Tuning a nanobody against a Clostridium DUF4097 protein

The target was a DUF4097 domain-containing protein from Clostridium, possibly a single domain of it. Its binding site lay mainly along two strand segments, one around Phe8 to Gly12 and the other from Lys16 to Tyr21. All structures and effects on binding described here came from computational prediction, not laboratory measurement.

Target sequence: MKNSSGNFDLKGKSGKVIVDYKEFENQNINIETLSGSVTLELPRTAEFFIEAETSSGKFQTDFPIKMAEDTDKRNIRGEVGGKNNKVSIKTSSGSMKILKK

Starting nanobody: QVQLVESGGGLVQPGGSLRLSCAASGFQSDDSHTAWFRQAPGKEREGVSWLSRDEGVRTYVDSVKDRFTISRHNANNTVYLQMNMLKPEDTAIYYCAANPNNRAPLFTDGFDYWGQGTQVTVSS

Backbone model:
């Protein structure tokens, strides 16, 4: 099995981090934190599948996500355009933002 | 043998700039995820900035965004941290870290190799 050329896997405990992508094609993102907050800044044309999970955090995005039926406040699954990128973000209490650059 | 050696620390006034270098040996920097961490007196070590193996992603802790820039020069196998608009709260020992043979590393806990650190002191 070939690895994706753009794998990005980040795991932390706390703090606020900003993850900035210059280009966004064939990327697999996996971000996991406890109380930290994550802001993912993507090109305006980004297309991706998103899975976001939190125990008590909040999810925000300015992308037009088509939500899956099993989405709820704590477990968000959806798509923005096609599926050429995959984004998985998990927090316990931190906020999760996916924003256009 | 994998080795990371930081340099470029020192004493600087608030508002000043420093450029930290992390010279790598025993692996190719373009085949590893690299990061800068820092530890202020009496505090836990915290991540500062992270650079993906393919350089497609740069990560920063919020408090240094727009002031610090991480970069890599593959020809000399060195990772840099350009620090501008330095503040007293940036005072810390700065560490370079790498994960040269793995999939994407953990941001704070998954790095296999560490430098010995370089002191940055921001004081008027």
């Amino acid at each position: 099995m070939k690895n994706s050329s753009g794998n990005f896997d980040l795991k932390g405990k706390s703090g606020k981090v900003i993850v900035d992508y210059k280009e966004f094609e064939n990327q697999n993102i996996n971000i996991e934190t406890l109380s930290g907050s994550v802001t993912l800044e993507l090109p305006r044309t980004a297309e991706f599948f998103i899975e976001a999970e939190t125990s008590s955090g909040k999810f925000q995005t300015d992308f037009p996500i088509k939500m899956a039926e099993d989405t709820d406040k704590r477990n968000i699954r959806g798509e923005v355009g096609g599926k050429n990128n995959k984004v998985s973000i998990k927090t316990s209490s931190g906020s999760m933002k996916i924003l256009k650059k | 043998q994998v080795q990371l050696v930081e340099s470029g620390g020192g004493l600087v006034q608030p508002g000043g700039s420093l450029r930290l270098s992390c010279a790598a040996s025993g692996f190719q920097s373009d085949d590893s995820h690299t990061a800068w961490f820092r530890q202020a007196p009496g505090k836990e070590r915290e991540g500062v900035s992270w650079l993906s193996r393919d350089e497609g992603v740069r990560t920063y802790v919020d408090s240094v965004k727009d002031r610090f820039t991480i970069s890599r020069h593959n020809a000399n196998n060195t990772v840099y941290l350009q620090m501008n608009m330095l503040k007293p709260e940036d005072t810390a020992i700065y560490y370079c870290a790498a994960n040269p043979n793995n999939r994407a590393p953990l941001f704070t806990d998954g790095f296999d190799y560490w430098g010995q650190g370089t002191q940055v002191t921001v004081s008027s």

Residues are numbered sequentially along each chain, not by an antibody scheme. Initially, binder Arg58, Tyr60 and Asp62 formed backbone hydrogen bonds with target Asp20, Ile18 and Lys16, respectively, and binder Lys65 made a salt bridge with target Glu41. The binder's CDR3 loop lay against the other segment. Each round mutated the parent, meaning the best design so far.

1. Arg58→Pro, in CDR2, gave a binder predicted to be far looser than the parent. Arginine had shared a backbone hydrogen bond with target Asp20, whereas the variant could not be placed reliably. Proline lacks an amide hydrogen and restricts the backbone, which probably suited this strand-like pairing poorly. Arg58 stayed.

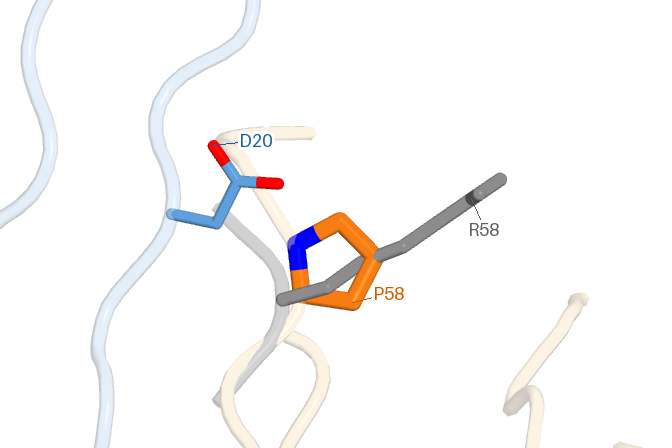
Arg58→Pro overlaid on the parent's pose near target Asp20, with the old side chain gray, the new one orange and target residues blue. Each close-up shows one of several predicted models, with close polar atoms joined by dashes; only those that persist from model to model count as bonds in the text.

2. With Asp54→Glu/Leu106→Ile, engagement of the target was expected to be impaired. Asp54 in CDR2 had made no lasting contact, while Leu106 in CDR3 had rested against target Lys11. The variant's binding position was uncertain. Isoleucine branches closer to the backbone and may have fitted less well, but the two effects could not be separated. Neither mutation was kept.

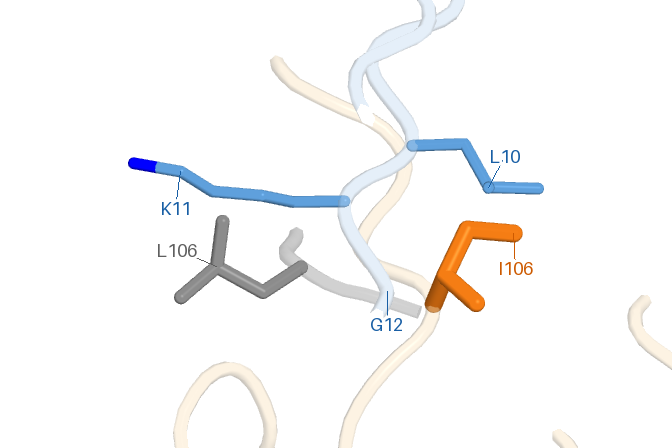
Leu106→Ile overlaid on the parent's pose beside target Leu10, Lys11 and Gly12.

3. When CDR3 carried Ala104→Tyr, predicted affinity fell. The small alanine had sat against target Phe8 and Asp9, and with tyrosine no dependable arrangement emerged. A bulky ring may have been hard to accommodate in this part of the loop, and alanine was retained.

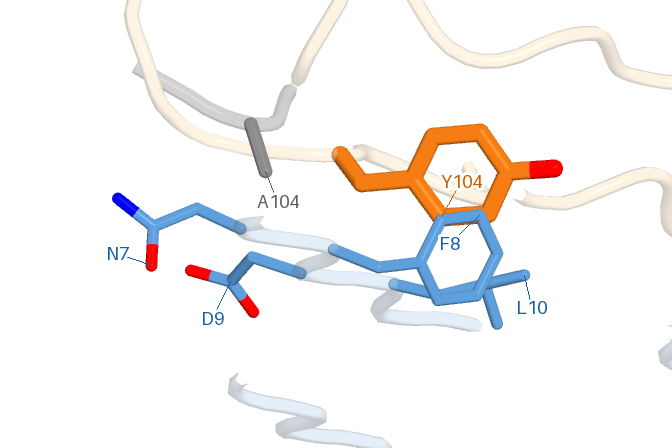
Ala104→Tyr overlaid on the parent's pose near target Asn7, Phe8, Asp9 and Leu10.

4. Modelling placed Pro105→Ile about level with the parent. This CDR3 proline had only grazed target Asp9 and Leu10, and isoleucine grazed just Asp9. Neighboring binder Ala104 gained a backbone hydrogen bond with that aspartate, without a net benefit. Either nonpolar residue seemed acceptable, and the parent stood.

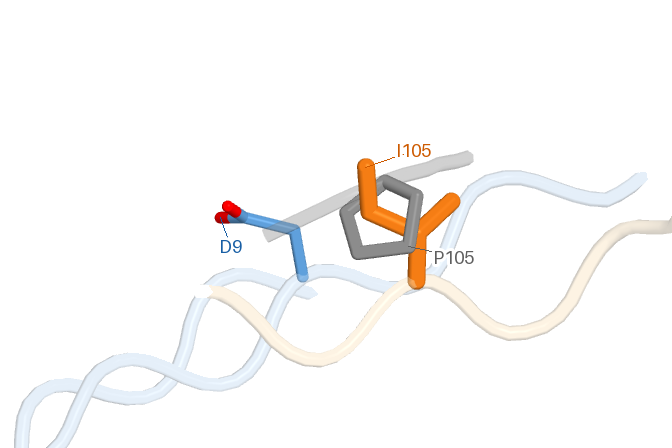
Pro105→Ile beside target Asp9.

5. The prediction for Phe107→Met, in CDR3, was stronger binding. Phenylalanine had packed against target Leu10, Lys11 and Val17 and formed a backbone hydrogen bond with Lys11. Methionine merely brushed Lys11, and binder Ala104 lost contact with target Phe8. These losses did not explain the gain, although a flexible side chain may have let the loop settle differently. The variant became the parent.

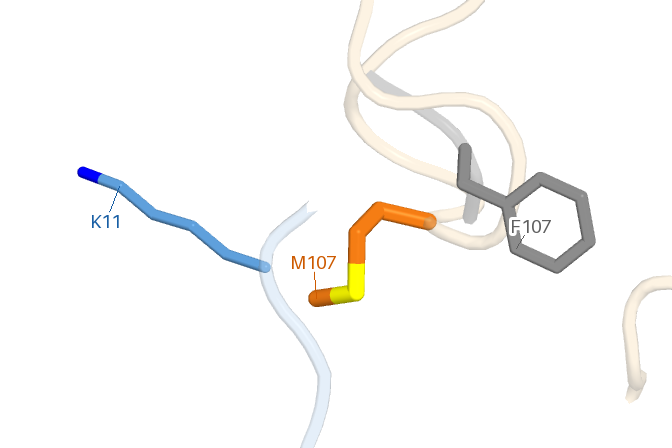
Phe107→Met near target Lys11, with the old binder overlaid on the new pose.

6. Pro105→Ser produced what was modelled as a looser binder. In the new parent, proline lay against target Phe8 and Leu10, whereas serine made only glancing contact with Leu10 and Lys11. Since isoleucine had been tolerated earlier, the loss of nonpolar surface seemed a likelier cause than the loss of proline's rigidity. Proline remained.

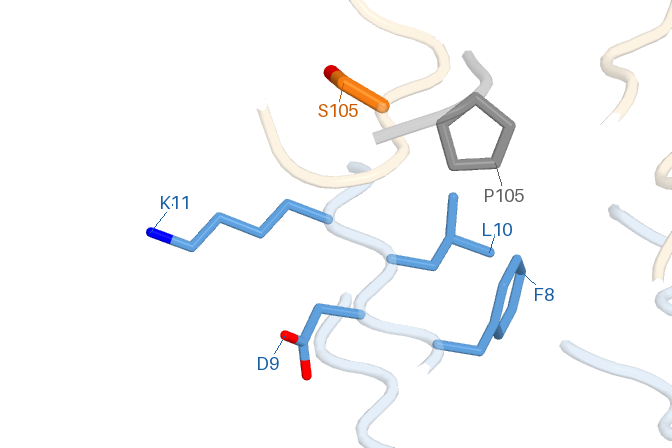
Pro105→Ser alongside target Phe8, Asp9, Leu10 and Lys11.

7. Once the binder took on Thr59→Arg/Arg103→Pro, its predicted engagement was severely impaired. Thr59 in CDR2 had packed against target Phe8 and Val19, and Arg103 in CDR3 had skimmed target Asn7, Asp9 and Leu10. No convincing complex emerged. A charge on the hydrophobic patch or a newly constrained loop could each have been responsible, and both mutations were dropped.

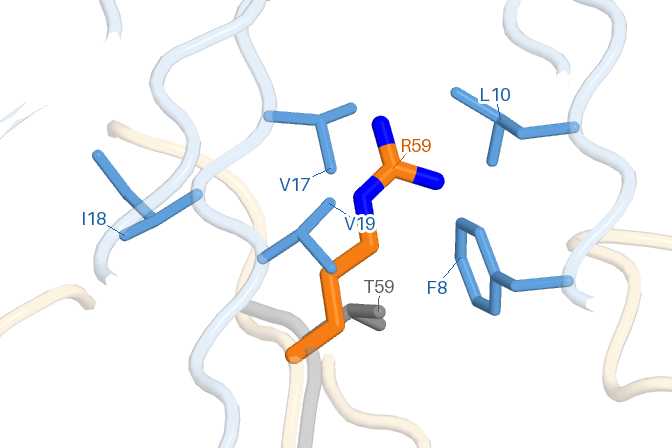
Thr59→Arg overlaid on the parent's pose near target Phe8, Leu10, Val17, Ile18 and Val19.

8. With Asp54→Gly/Thr59→Leu in CDR2, computed affinity rose sharply. Position 54 made no steady contact before or after, while leucine added target Leu10 to threonine's contacts with Phe8 and Val19. Binder Arg58 gained a salt bridge with target Asp20 but also approached the like-charged target Lys101, and binder Gly56 lost a backbone hydrogen bond with target Lys22. This round alone could not divide the credit between added hydrophobic packing and a more pliable loop. Both mutations were carried forward.

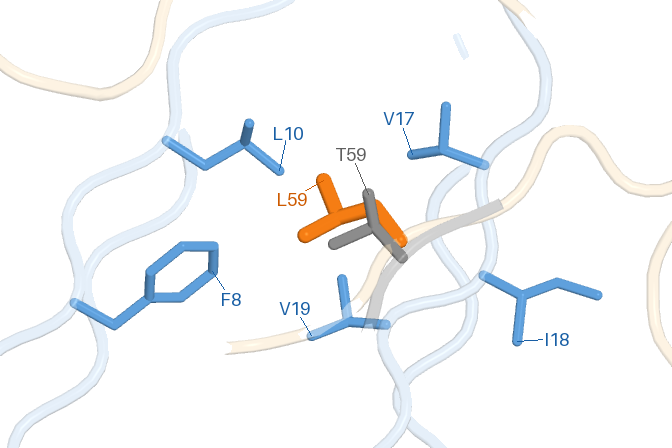
Thr59→Leu among target Phe8, Leu10, Val17, Ile18 and Val19.

9. The calculations put Ala104→Leu far below the parent. Alanine by now had no persistent target contact, yet the leucine variant could not be positioned with confidence. Together with the tyrosine result, this suggested that the CDR3 loop needed a small residue here, perhaps to keep its shape. Alanine stayed.

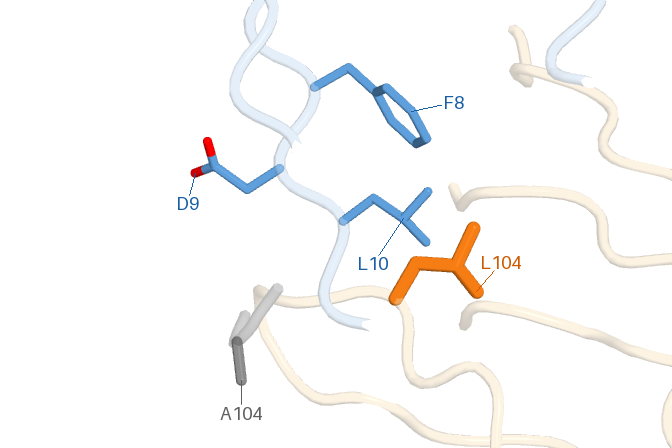
Ala104→Leu overlaid on the parent's pose near target Phe8, Asp9 and Leu10.

10. Met107→Phe/Thr108→Glu, both in CDR3, was predicted to weaken binding greatly. Methionine had leaned on target Lys11, while threonine had formed a backbone hydrogen bond with Lys11 and packed against target Gly12. The variant had no reliable binding mode. A long, charged glutamate may have suited that close approach poorly, though it was not tested alone. The parent was kept.

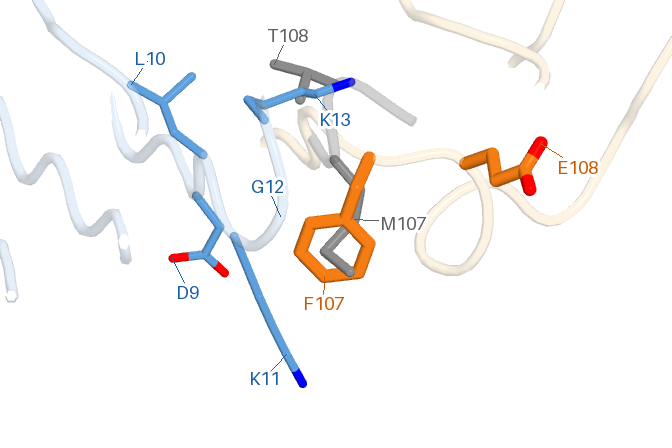
Met107→Phe/Thr108→Glu beside target Asp9, Leu10, Lys11, Gly12 and Lys13.

11. Leu59→Glu yielded a binder expected to be much looser than the parent. Leucine had nestled among target Phe8, Leu10 and Val19, and with glutamate the complex became uncertain. Those hydrophobic side chains offer a carboxylate nothing in return for the water it would shed, which probably explained the result. The mutation was discarded.

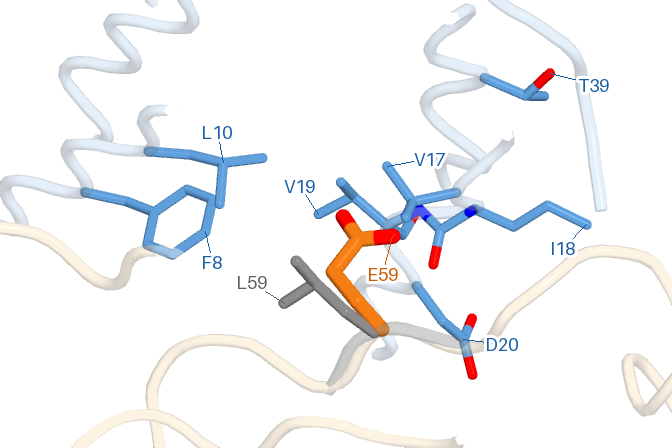
Leu59→Glu overlaid on the parent's pose near target Phe8, Leu10, Val17, Ile18, Val19, Asp20 and Thr39.

12. When the binder took on Glu55→Gly/Thr108→Glu, its modelled engagement declined. Position 55 in CDR2 had no steady contact in either form, but Glu108 lost threonine's hold on target Lys11 and Gly12. The binder shifted: its Trp50 moved from target Val17 to Phe8, its Gly56 regained the bond with target Lys22, and its Ser52 and Pro105 lost packing. Glu108 had now appeared in two unfavorable pairs, making it a suspect without proving it the cause. Neither mutation was kept.

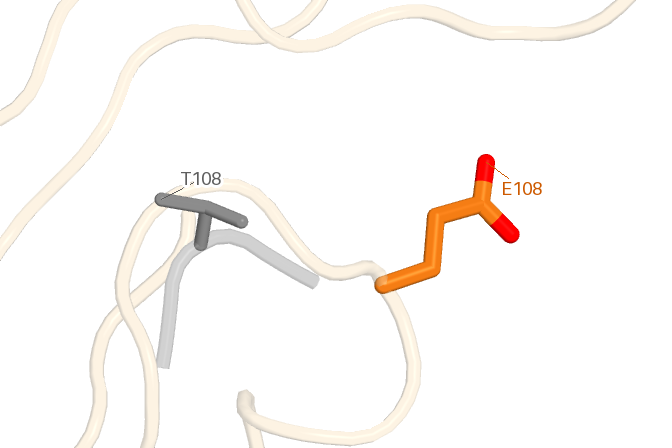
Thr108→Glu with the old binder overlaid on the new pose and no target residue near enough to draw.

13. With Leu106→Gly in CDR3, predicted affinity dropped. Leucine had packed against target Phe8 and Leu10 while its backbone hydrogen-bonded with target Asp9 and Lys11. Glycine only brushed target Asn7, and the binder sat in a different pose. Removing the side chain and loosening the backbone probably unseated this stretch, so leucine was retained.

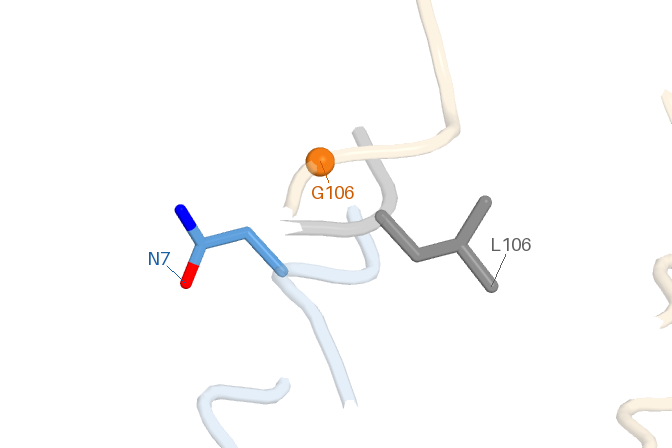
Leu106→Gly near target Asn7, with the old binder overlaid on the new pose.

14. Asp109→Arg, also in CDR3, was computed to fall well below the parent. Aspartate had lightly touched target Lys13, whereas arginine found no stable partner. Binder Met107 lost its packing against target Lys11, although binder Pro105 gained contact with target Leu10. Reversing the charge near these lysines plausibly turned attraction into repulsion. Asp109 stayed.

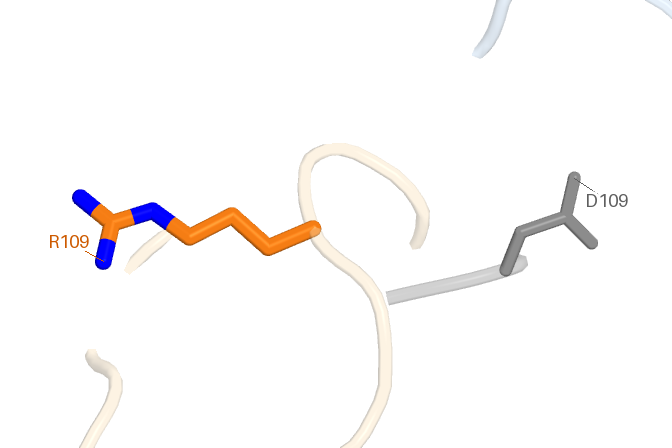
Asp109→Arg with the old binder overlaid on the new pose and no target residue within drawing range.

15. The prediction was that Leu59→Thr strengthened binding. The restored threonine packed against target Val17 and Val19 instead of Phe8, Leu10 and Val19. Binder Thr108 gained contact with target Leu10, while binder Leu106 lost Phe8. Threonine's compact, branched shape favors strands and may have fitted better. This variant became the parent, and because it differed from the round 5 design only by Gly54, it pointed to glycine as the source of the gain in round 8.

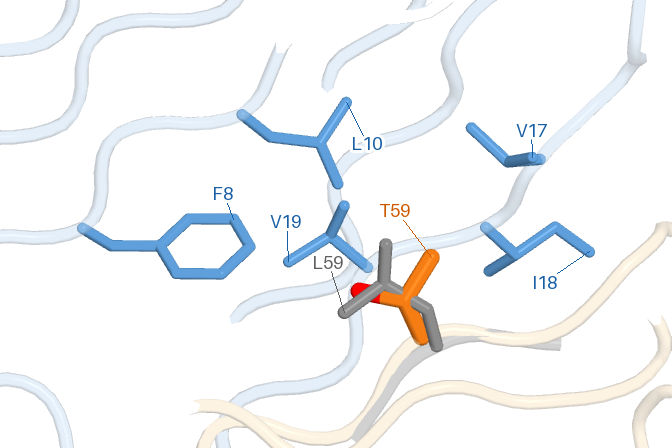
Leu59→Thr among target Phe8, Leu10, Val17, Ile18 and Val19.

16. Arg58→Tyr gave a far looser binder in the model. Arginine had again formed its backbone hydrogen bond with target Asp20, and the variant had no trustworthy placement. Unlike proline, tyrosine can donate such a bond, so the side chain apparently mattered too, perhaps through its positive charge near that aspartate. Arginine was kept.

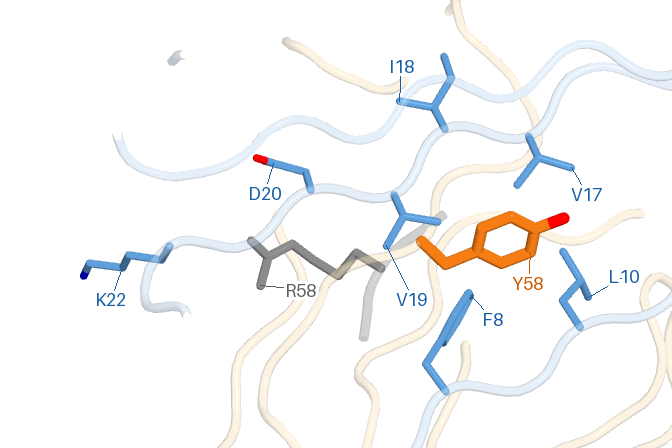
Arg58→Tyr near target Phe8, Leu10, Val17, Ile18, Val19, Asp20 and Lys22.

17. With Met107→Phe alone, engagement was expected to be roughly preserved. Both residues packed against target Lys11, whose long carbon chain can support either nonpolar group. Methionine's earlier advantage therefore seemed to depend on the surrounding design, and suspicion for round 10 fell further on Glu108. The parent kept methionine.

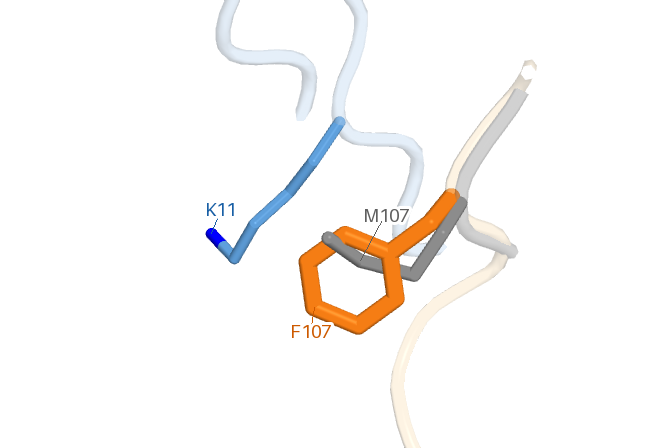
Met107→Phe beside target Lys11.

18. When the binder carried Thr59→Ser, its computed affinity decreased. Serine kept the contact with target Val19 but lost Val17, and binder Lys65 no longer packed against target Asp20. Threonine's extra methyl group probably filled a small hydrophobic space, with serine too small and leucine larger than ideal. Threonine remained.

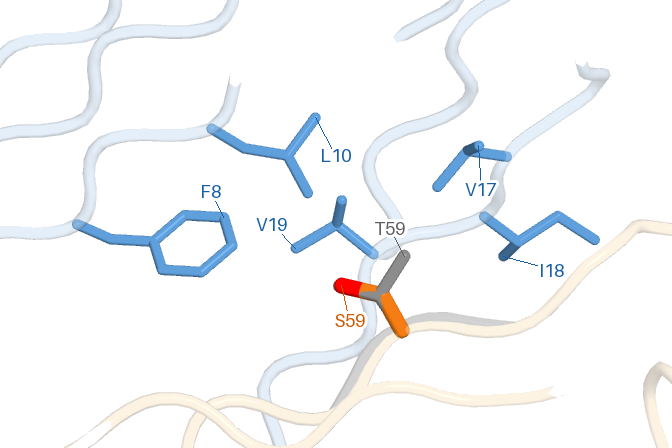
Thr59→Ser among target Phe8, Leu10, Val17, Ile18 and Val19.

19. Modelling ranked Leu106→Phe far beneath the parent. Phenylalanine kept leucine's backbone hydrogen bonds with target Asp9 and Lys11 and added packing against target Phe8 and Leu10. Elsewhere, however, binder Asp62, Lys65 and Thr108 lost their packing against target Ile18, Asp20 and Gly12, respectively. The ring may have won local contact by displacing the wider interface, and it was not adopted.

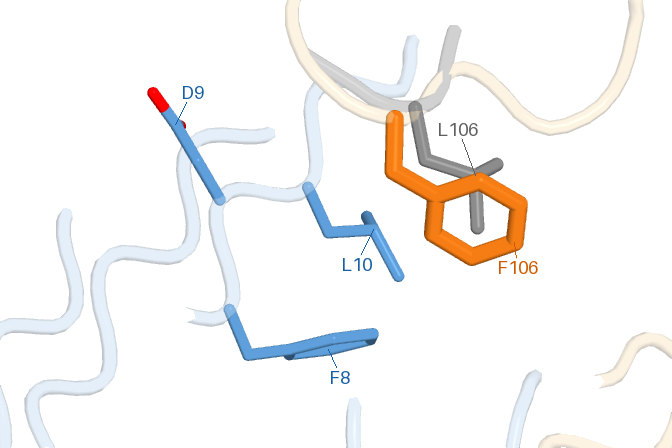
Leu106→Phe beside target Phe8, Asp9 and Leu10.

The best design was the one from round 15, which differed from the start only by Asp54→Gly/Phe107→Met. It was predicted to bind far better than the starting nanobody, with a confidently modelled interface.

Final nanobody: QVQLVESGGGLVQPGGSLRLSCAASGFQSDDSHTAWFRQAPGKEREGVSWLSRGEGVRTYVDSVKDRFTISRHNANNTVYLQMNMLKPEDTAIYYCAANPNNRAPLMTDGFDYWGQGTQVTVSS

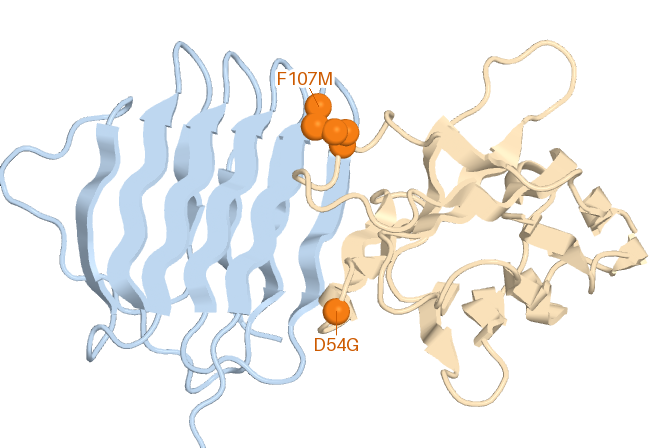
The whole final complex, with the target pale blue, the binder pale orange and side chains that differ from the start shown as orange spheres.

For this target, the predictions favored backbone pairing along both strand segments. Binder Arg58, Tyr60 and Asp62 bonded with target Asp20, Ile18 and Lys16, while binder Leu106 bonded with target Asp9 and Lys11, and binder Thr108 with that same lysine. Binder Trp50, Ser52 and Val57 added packing against target Val17, Phe8 and Tyr21, and the salt bridge from binder Lys65 to target Glu41 persisted.

In the binder's CDR2, the predictions favored glycine at 54, despite its lack of direct contact, arginine at 58, and a compact threonine at 59 against the target's valines. In CDR3 they favored a small residue at 104, a nonpolar one at 105, leucine at 106, methionine or phenylalanine at 107, and aspartate at 109 near the target's lysines. They argued against proline or tyrosine at 58, a charge or serine at 59, bulk at 104, serine at 105, glycine or phenylalanine at 106, arginine at 109 and, less certainly, replacing Thr108 with glutamate. Side chains that preserved the fit along both strands generally fared better than those that simply added local contact.